# Nanobody Recognition of a Chloroflexota Nucleotidyltransferase

Target, a nucleotidyltransferase from Chloroflexota: MERVRERLDEALKALATLDKLVGLPKPTDIERDAAIQRFEYTFEMTWKAAQAYITDQGLLEASSPKNVIRASFKAGLFDEETAEKFMRLVNDRNSTVHTYKEEFAIQLYTRLAGHAALLRLWLVEIQMRIE

Starting nanobody, numbered sequentially along its chain: QVQLAESGGGLVQAGGSLRLSCAASGRTDSLLGMGWFRQAPGKERDFVAGISLGTGNTYYADSVKGRFTITRDNYKNTLYLQMDSLKPEDTAVYYCKGYLATPGPSGDFDVWGQGTLVTVSS

Backbone model:
Amino acid sequence: MERVRERLDEALKALATLDKLVGLPKPTDIERDAAIQRFEYTFEMTWKAAQAYITDQGLLEASSPKNVIRASFKAGLFDEETAEKFMRLVNDRNSTVHTYKEEFAIQLYTRLAGHAALLRLWLVEIQMRIE
Amino acid sequence: QVQLAESGGGLVQAGGSLRLSCAASGRTDSLLGMGWFRQAPGKERDFVAGISLGTGNTYYADSVKGRFTITRDNYKNTLYLQMDSLKPEDTAVYYCKGYLATPGPSGDFDVWGQGTLVTVSS
């Protein structure tokens, strides 16, 4: 439980840094690239917090982001429609490390506010369960 | 941004019932969840009950399970706590908490009401 609280706090702090950079009306290339890096870090912290929660509850350990999302859905943290949005978020995250084009980065940036809201939803549901 | 106002506190005898209300106003579409906490004199603020506004999941502290019921009125943006079978140890100031999708002005991801006093006499 204390390990889950520590990871949750780290993820919430990371999310706060991302929130400062999403939704800018005319981001510079630097601001856009920083937002994408914050998304990558925040996603990492978020799914690791969820993994810690799944482990703490004695559920089957999930070792990948997609399996942690599936485990979270089975545990009732969110509905199927939200789980599908998380799968698209993971695909965006994976694309940041394989192929980088300015065209993709510009399009990804327009989705980051929605992704941040989705990550927030996941963290709040965990937070309420460990209260 | 979001403002929370509690009401319904008061004095009640042990075994009695009371219903608390928490009215949410402002940017209420930014709320992902709501909950009740309580603070007895000289003690820390403790979780009582919560509800996820996205999933509808409800959560209860062990000390209140079976006695307290959290509900929400969608039309009034109001959270309720029905407290039955009240005990003297339930005496506390009860606070409403909102869980925010985006941080508030202070950078915090939560918002609190000012509290309502519940006193349970024996």

All structures and binding effects here were computed from modelled complexes, not measured.

## Position 99 and the neighbouring loops

In round 1, Y99F made predicted binding far weaker. The binder's Y99, in CDR3, had packed against target V124, Q127 and M128 and hydrogen-bonded to E131. With phenylalanine, no reliable complex emerged. Only the hydroxyl had been removed, which suggested that its bond to E131 was important. The starting design remained the incumbent.

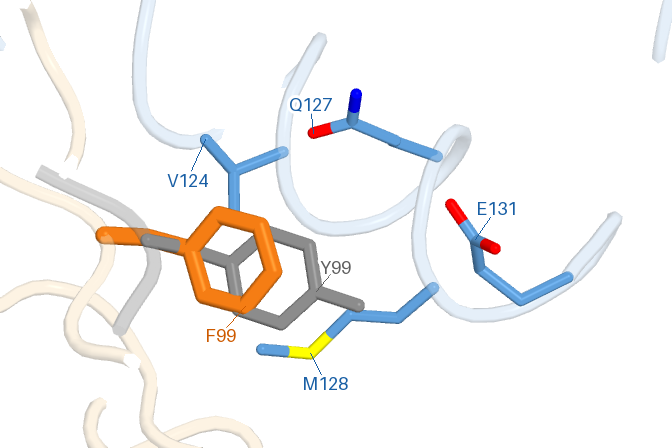
Y99F beside target V124, Q127, M128 and E131, with the old side chain gray, the new one orange and target residues blue. The close-ups each come from a single predicted structure, whose polar contacts are dashed; the text goes by what most predictions agree on, which may be fewer bonds.

Round 2 brought a predicted gain with G54V+G104N, which became the incumbent. Neither glycine had held a steady contact. In CDR2, V54 now packed against target L121, and neighbouring T55 added packing against E125, while N104 in CDR3 stayed unengaged. The valine–leucine pairing was a plausible hydrophobic source of the gain, although neither replacement was tested alone.

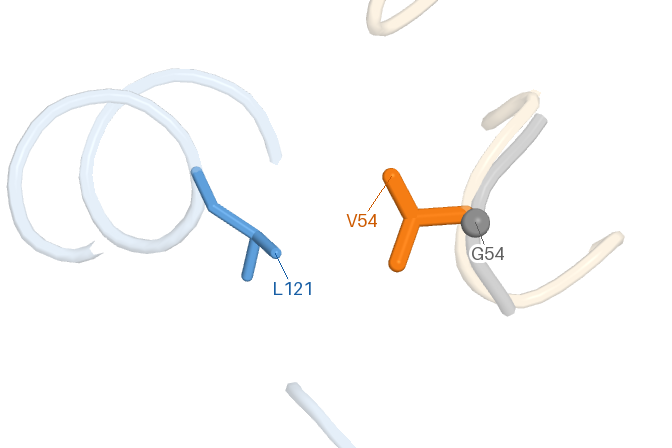
G54V beside target L121.

S106G, in round 3, left predicted binding about the same and was not kept. Neither residue at this CDR3 position engaged the target steadily. Elsewhere, the binder's T55 lost its contacts with target E125, and N57 its hydrogen bond to the backbone of G76, at no evident cost.

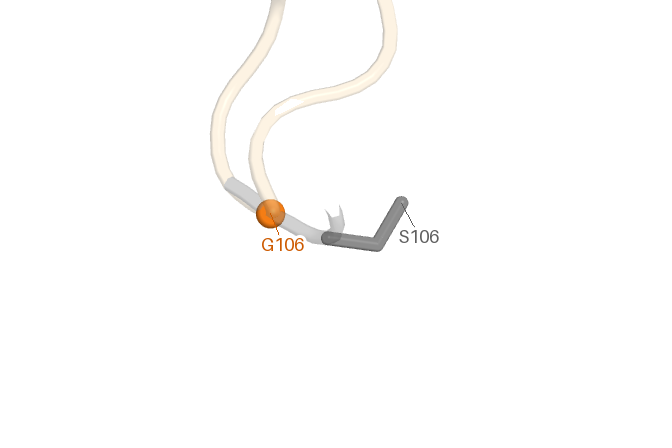
S106G, with no target residue near enough to draw.

With Y99M in round 4, the nanobody was predicted to bind far more weakly, and the incumbent stood. Methionine is hydrophobic and flexible, but offers neither a flat ring for target V124, Q127 and M128 nor a hydrogen-bond donor for E131. The variant could not be placed with confidence, suggesting that hydrophobicity alone was insufficient here.

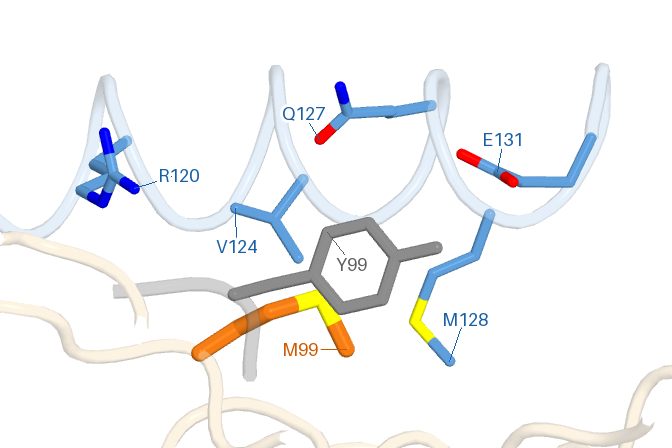
Y99M beside target R120, V124, Q127, M128 and E131.

Round 5 combined I51W+S52R+Y99G+L100I, for a large predicted loss, and was discarded. In the binder, I51 had grazed target M128, S52 had hydrogen-bonded to E125, and the L100 backbone had bonded to R120. No dependable pose remained. Losing Y99 was a likely contributor, given the earlier rounds, but the bulkier CDR2 residues might also have crowded the interface.

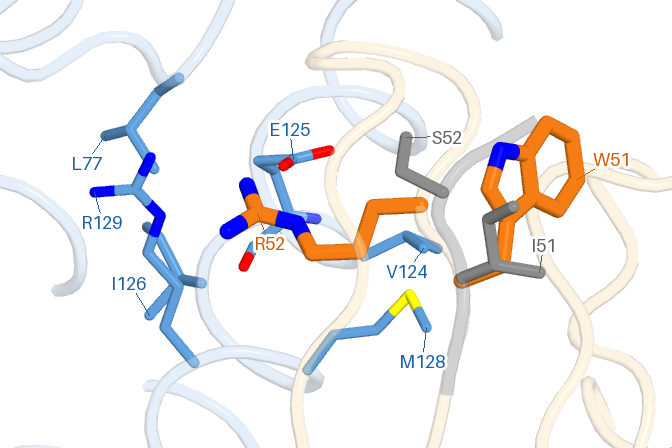
S52R and I51W laid onto the earlier design's pose, near target L77, V124, E125, I126, M128 and R129.

## CDR1 and the helix bearing target R120

Predicted binding was stronger after L32Y in round 6, and this design became the incumbent. The leucine in CDR1 had packed against target R120 and V124. Tyrosine kept those partners and also reached A117 and L121. Covering more of the helix apparently outweighed the loss of a backbone hydrogen bond between binder F109 and target R120.

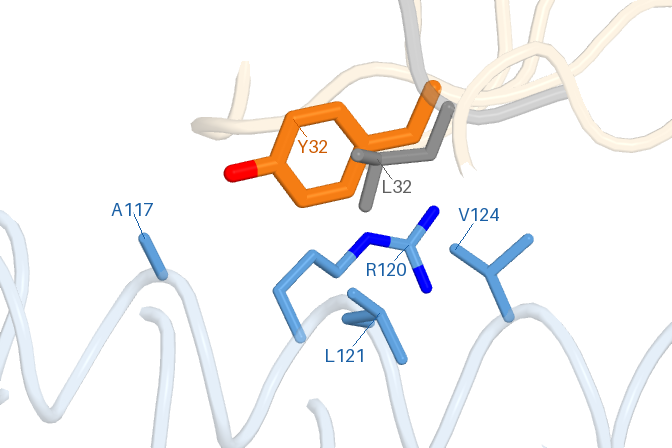
L32Y beside target A117, R120, L121 and V124.

In round 7, S30E+Y32L was expected to hurt binding badly and was set aside. Returning to leucine gave up target A117 and L121, while position 30 made no steady contact as serine or glutamate. The binder's F109 regained its backbone bond to R120, but P103 lost its packing on A16. Reduced packing may have contributed, though the effect of the added charge could not be separated from it.

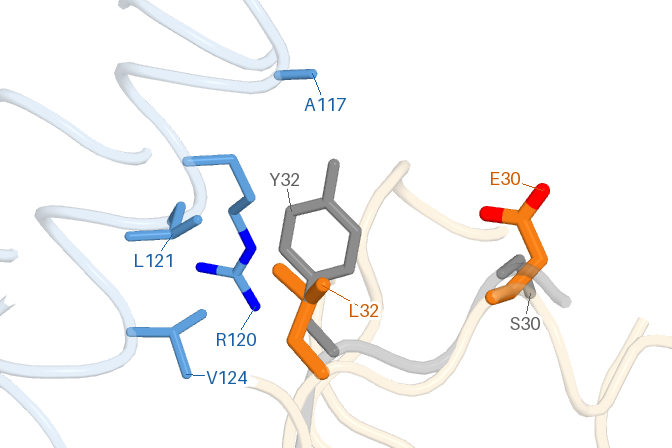
Y32L and S30E, with target A117, R120, L121 and V124.

## CDR3 and the surfaces around target A16 and M128

L100F+D110G made predicted binding much weaker in round 8, leaving the incumbent in place. The binder's L100 had bonded to target R120 through its backbone, and D110 had only brushed Q127. The variant had no credible pose, which these modest contacts did not explain. A larger side chain and a flexible glycine might have altered the shape of CDR3.

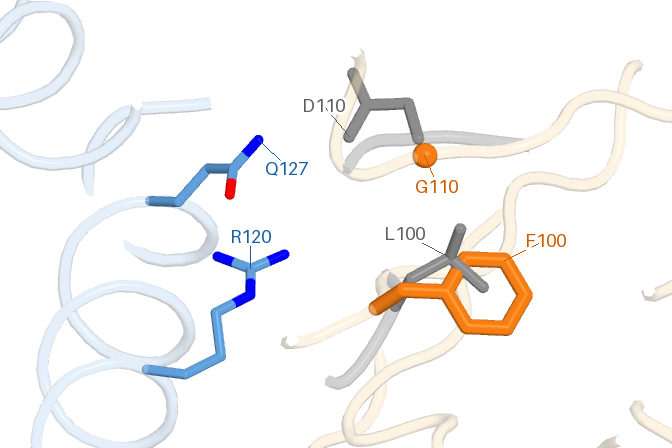
L100F and D110G laid onto the earlier design's pose, near target R120 and Q127.

A large predicted loss followed M34F+N57G+P103L+G107S in round 9, and none of the replacements was retained. The binder's N57 had hydrogen-bonded to target E125 and the G76 backbone, and P103 had packed on A16 and D19. M34 and G107 had lain in light contact with M128 and A16, respectively. The complex could no longer be modelled confidently. Lost polar bonds or added bulk in tight spaces could each have been responsible.

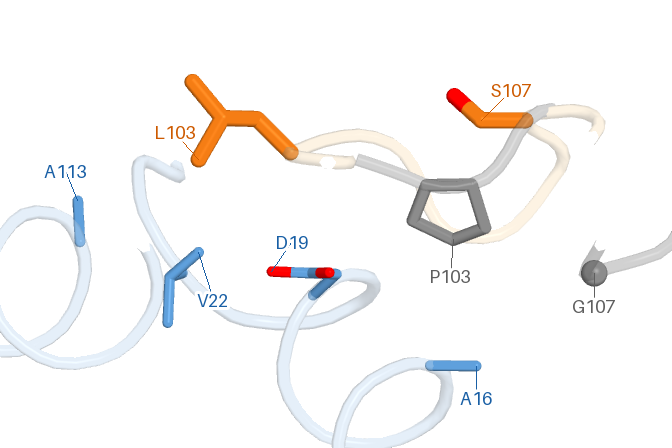
P103L and G107S laid onto the earlier design's pose, near target A16, D19, V22 and A113.

Round 10 introduced S52E+F109W, which was predicted to bind far more weakly and was dropped. No convincing pose was found. Glutamate put a negative charge where the binder's serine had hydrogen-bonded to acidic target E125, inviting repulsion. Tryptophan may also have been too large for the place F109 had occupied against target L12, L15, A16 and R120.

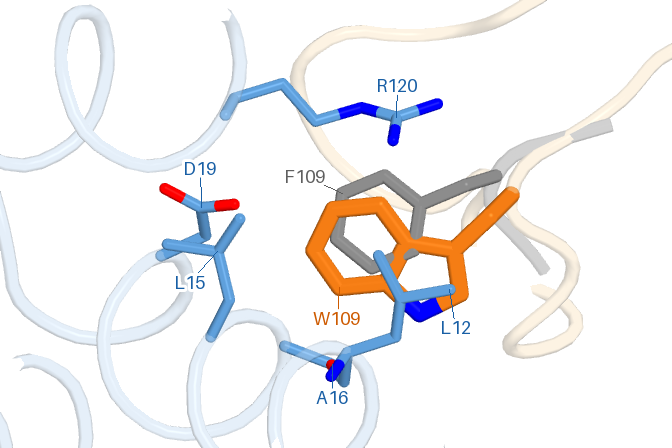
F109W laid onto the earlier design's pose, near target L12, L15, A16, D19 and R120.

Round 11 tried S106G on the present incumbent, with essentially no predicted change. Position 106 again had no steady partner before or after, so the serine side chain seemed to contribute little. The incumbent was kept.

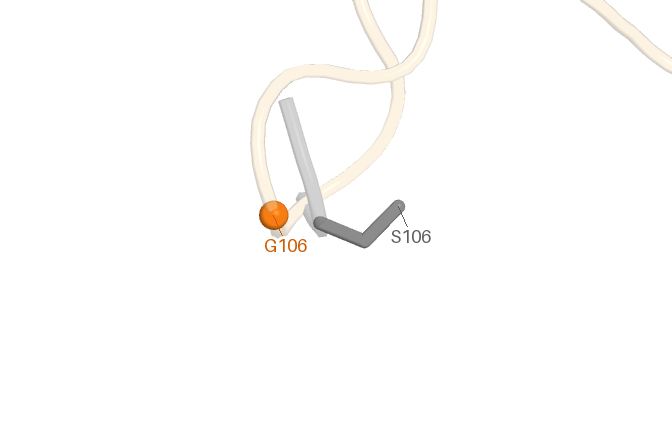
S106G, with no target residue within drawing range.

G33L+I51M+Y59Q+P103L, in round 12, was expected to hurt severely and was not adopted. The binder's Y59, in CDR2, had hydrogen-bonded to target E125 and packed against M128 and R129. G33 and I51 had skimmed M128, and P103 had rested on A16 and D19. The variant yielded no trustworthy complex. Glutamine can hydrogen-bond but lacks a broad ring, and either leucine might have caused crowding, so the cause remained unresolved.

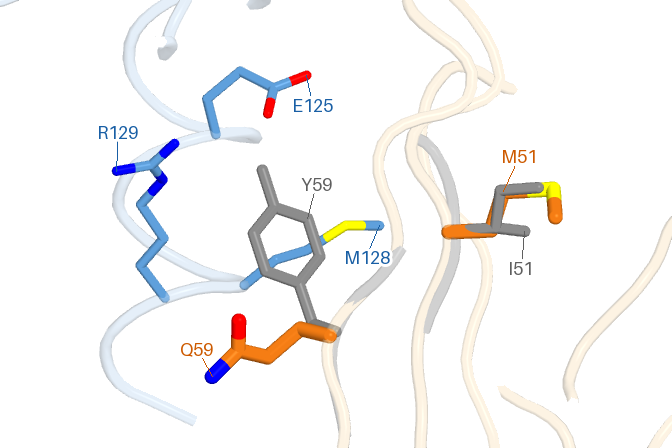
Y59Q and I51M laid onto the earlier design's pose, near target E125, M128 and R129.

Predicted binding was far weaker with T102L+F109L in round 13, and the incumbent held. The binder's T102 had packed on target D19, whereas L102 merely grazed R120. L109 kept target L12 and R120 but no longer reached L15 or A16, and binder P103 also lost A16. Together, the replacements appeared to loosen the hold of CDR3 on this helix.

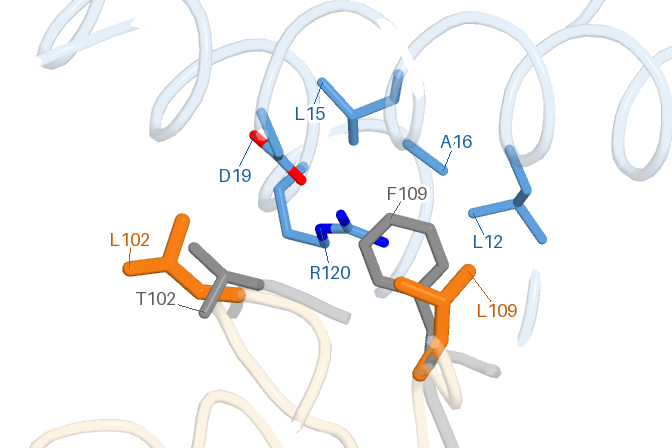
F109L and T102L, with target L12, L15, A16, D19 and R120.

In round 14, S30E+Y32L+P103A+D108S was predicted to bind more tightly and became the incumbent. The binder's L32 packed on target L121 and V124, giving up the tyrosine's contacts with A117 and R120. Positions 30 and 108 remained without steady partners. A103 kept the packing on target A16 and formed a backbone hydrogen bond to D19, in place of proline's packing there. Unlike proline, alanine has a backbone NH to donate.

S30E+Y32L alone had brought a large predicted loss in round 7, so the difference lay with P103A+D108S. The new bond was one possible reason, and removing a negative charge from the loop facing acidic target D19 was another.

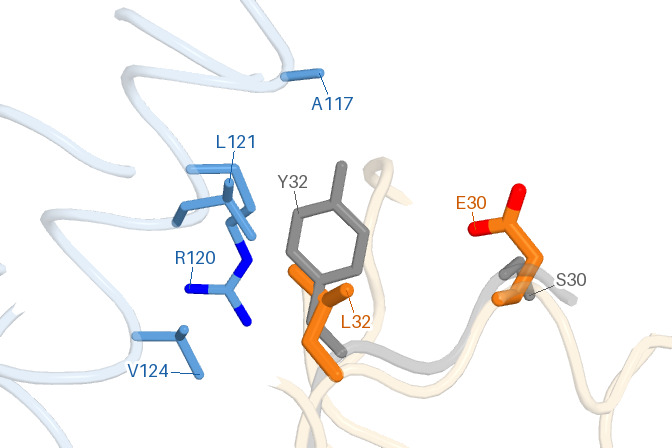
Y32L and S30E beside target A117, R120, L121 and V124.

Y99N produced a large predicted loss in round 15 and was rejected. Tyrosine had packed against target V124, Q127, M128 and E131 and hydrogen-bonded to E131, while asparagine retained only V124. The binder's framework residue F37 also lost its packing on E131, and Y59 its hydrogen bond to R129. Although polar, asparagine was apparently too short to do the tyrosine's work.

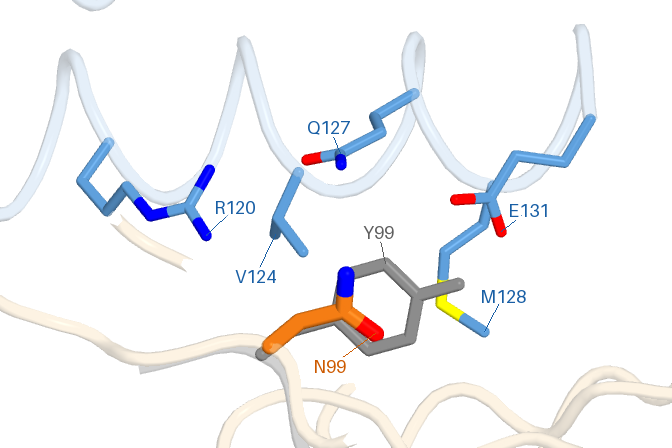
Y99N beside target R120, V124, Q127, M128 and E131.

With G50Y+F109K in round 16, predicted binding was much weaker, and the incumbent was unchanged. The binder's G50 had scarcely met target M128, whereas Y50 packed on both V124 and M128. K109 formed a salt bridge with target D19 and stayed against R120, but abandoned L12, L15 and A16.

Elsewhere, binder F47, T55 and Y59 gained packing on target M128, F78 and E125, respectively. However, binder L32 lost V124, F37 lost E131, and S52 lost its bond to E125. The interface seemed to have shifted, with the new contacts failing to compensate for those displaced.

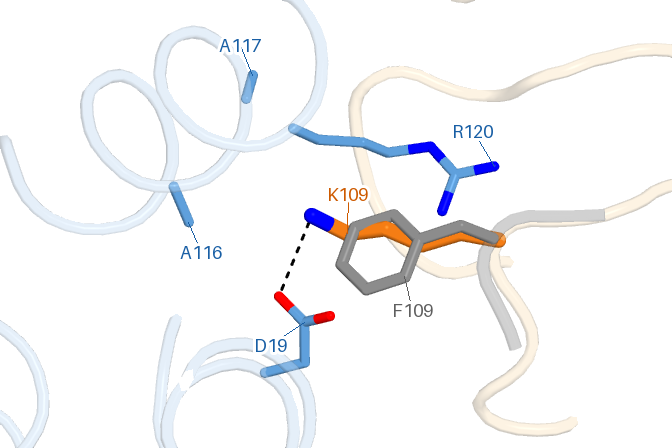
F109K with the old binder laid onto the new pose, near target D19, A116, A117 and R120.

## The assembled interface

The best design came from round 14 and carried S30E+G54V+P103A+G104N+D108S relative to the start. Its modelled interface was confident, and it was predicted to bind far more tightly than the starting nanobody.

Its sequence: QVQLAESGGGLVQAGGSLRLSCAASGRTDELLGMGWFRQAPGKERDFVAGISLVTGNTYYADSVKGRFTITRDNYKNTLYLQMDSLKPEDTAVYYCKGYLATANPSGSFDVWGQGTLVTVSS

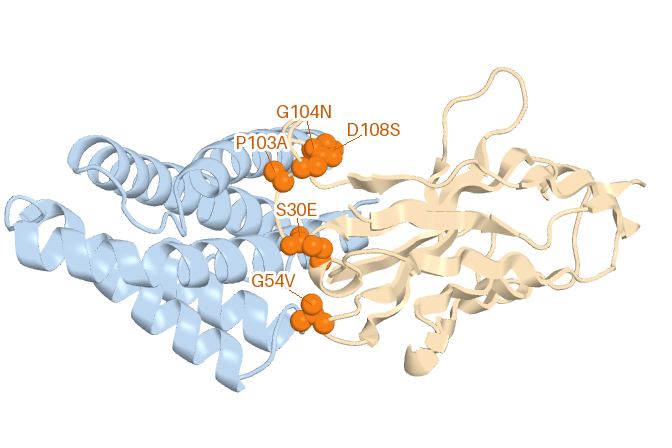
The whole final complex, with the target pale blue, the binder pale orange and side chains differing from the start as orange spheres.

## What the target asks of a binder

The predictions favored tyrosine at binder position 99 most clearly, with its ring against target V124, Q127 and M128 and its hydroxyl reaching E131. Phenylalanine, methionine and asparagine each fell far short. Binder K97 added a salt bridge to E131, and F37 and F47 packed around that residue.

Target E125 was best served by neutral hydrogen-bonding side chains at binder S52, T55, N57 and Y59, with the Y59 ring also covering M128 and R129. The hydrophobic patch at target L121 and V124 suited binder V54 and either leucine or tyrosine at 32, depending on the other replacements present.

On the helix bearing target L12, L15, A16 and D19, the predictions favored phenylalanine at binder position 109. They also favored a small residue at 103 with its backbone free to bond to D19, although alanine there was tested only alongside D108S and other changes.

The changes to avoid were replacing Y99 and, less certainly because they came in combinations, replacing F109, putting charge at 52, or adding bulk at binder positions 33, 34, 50 and 51 beside target M128.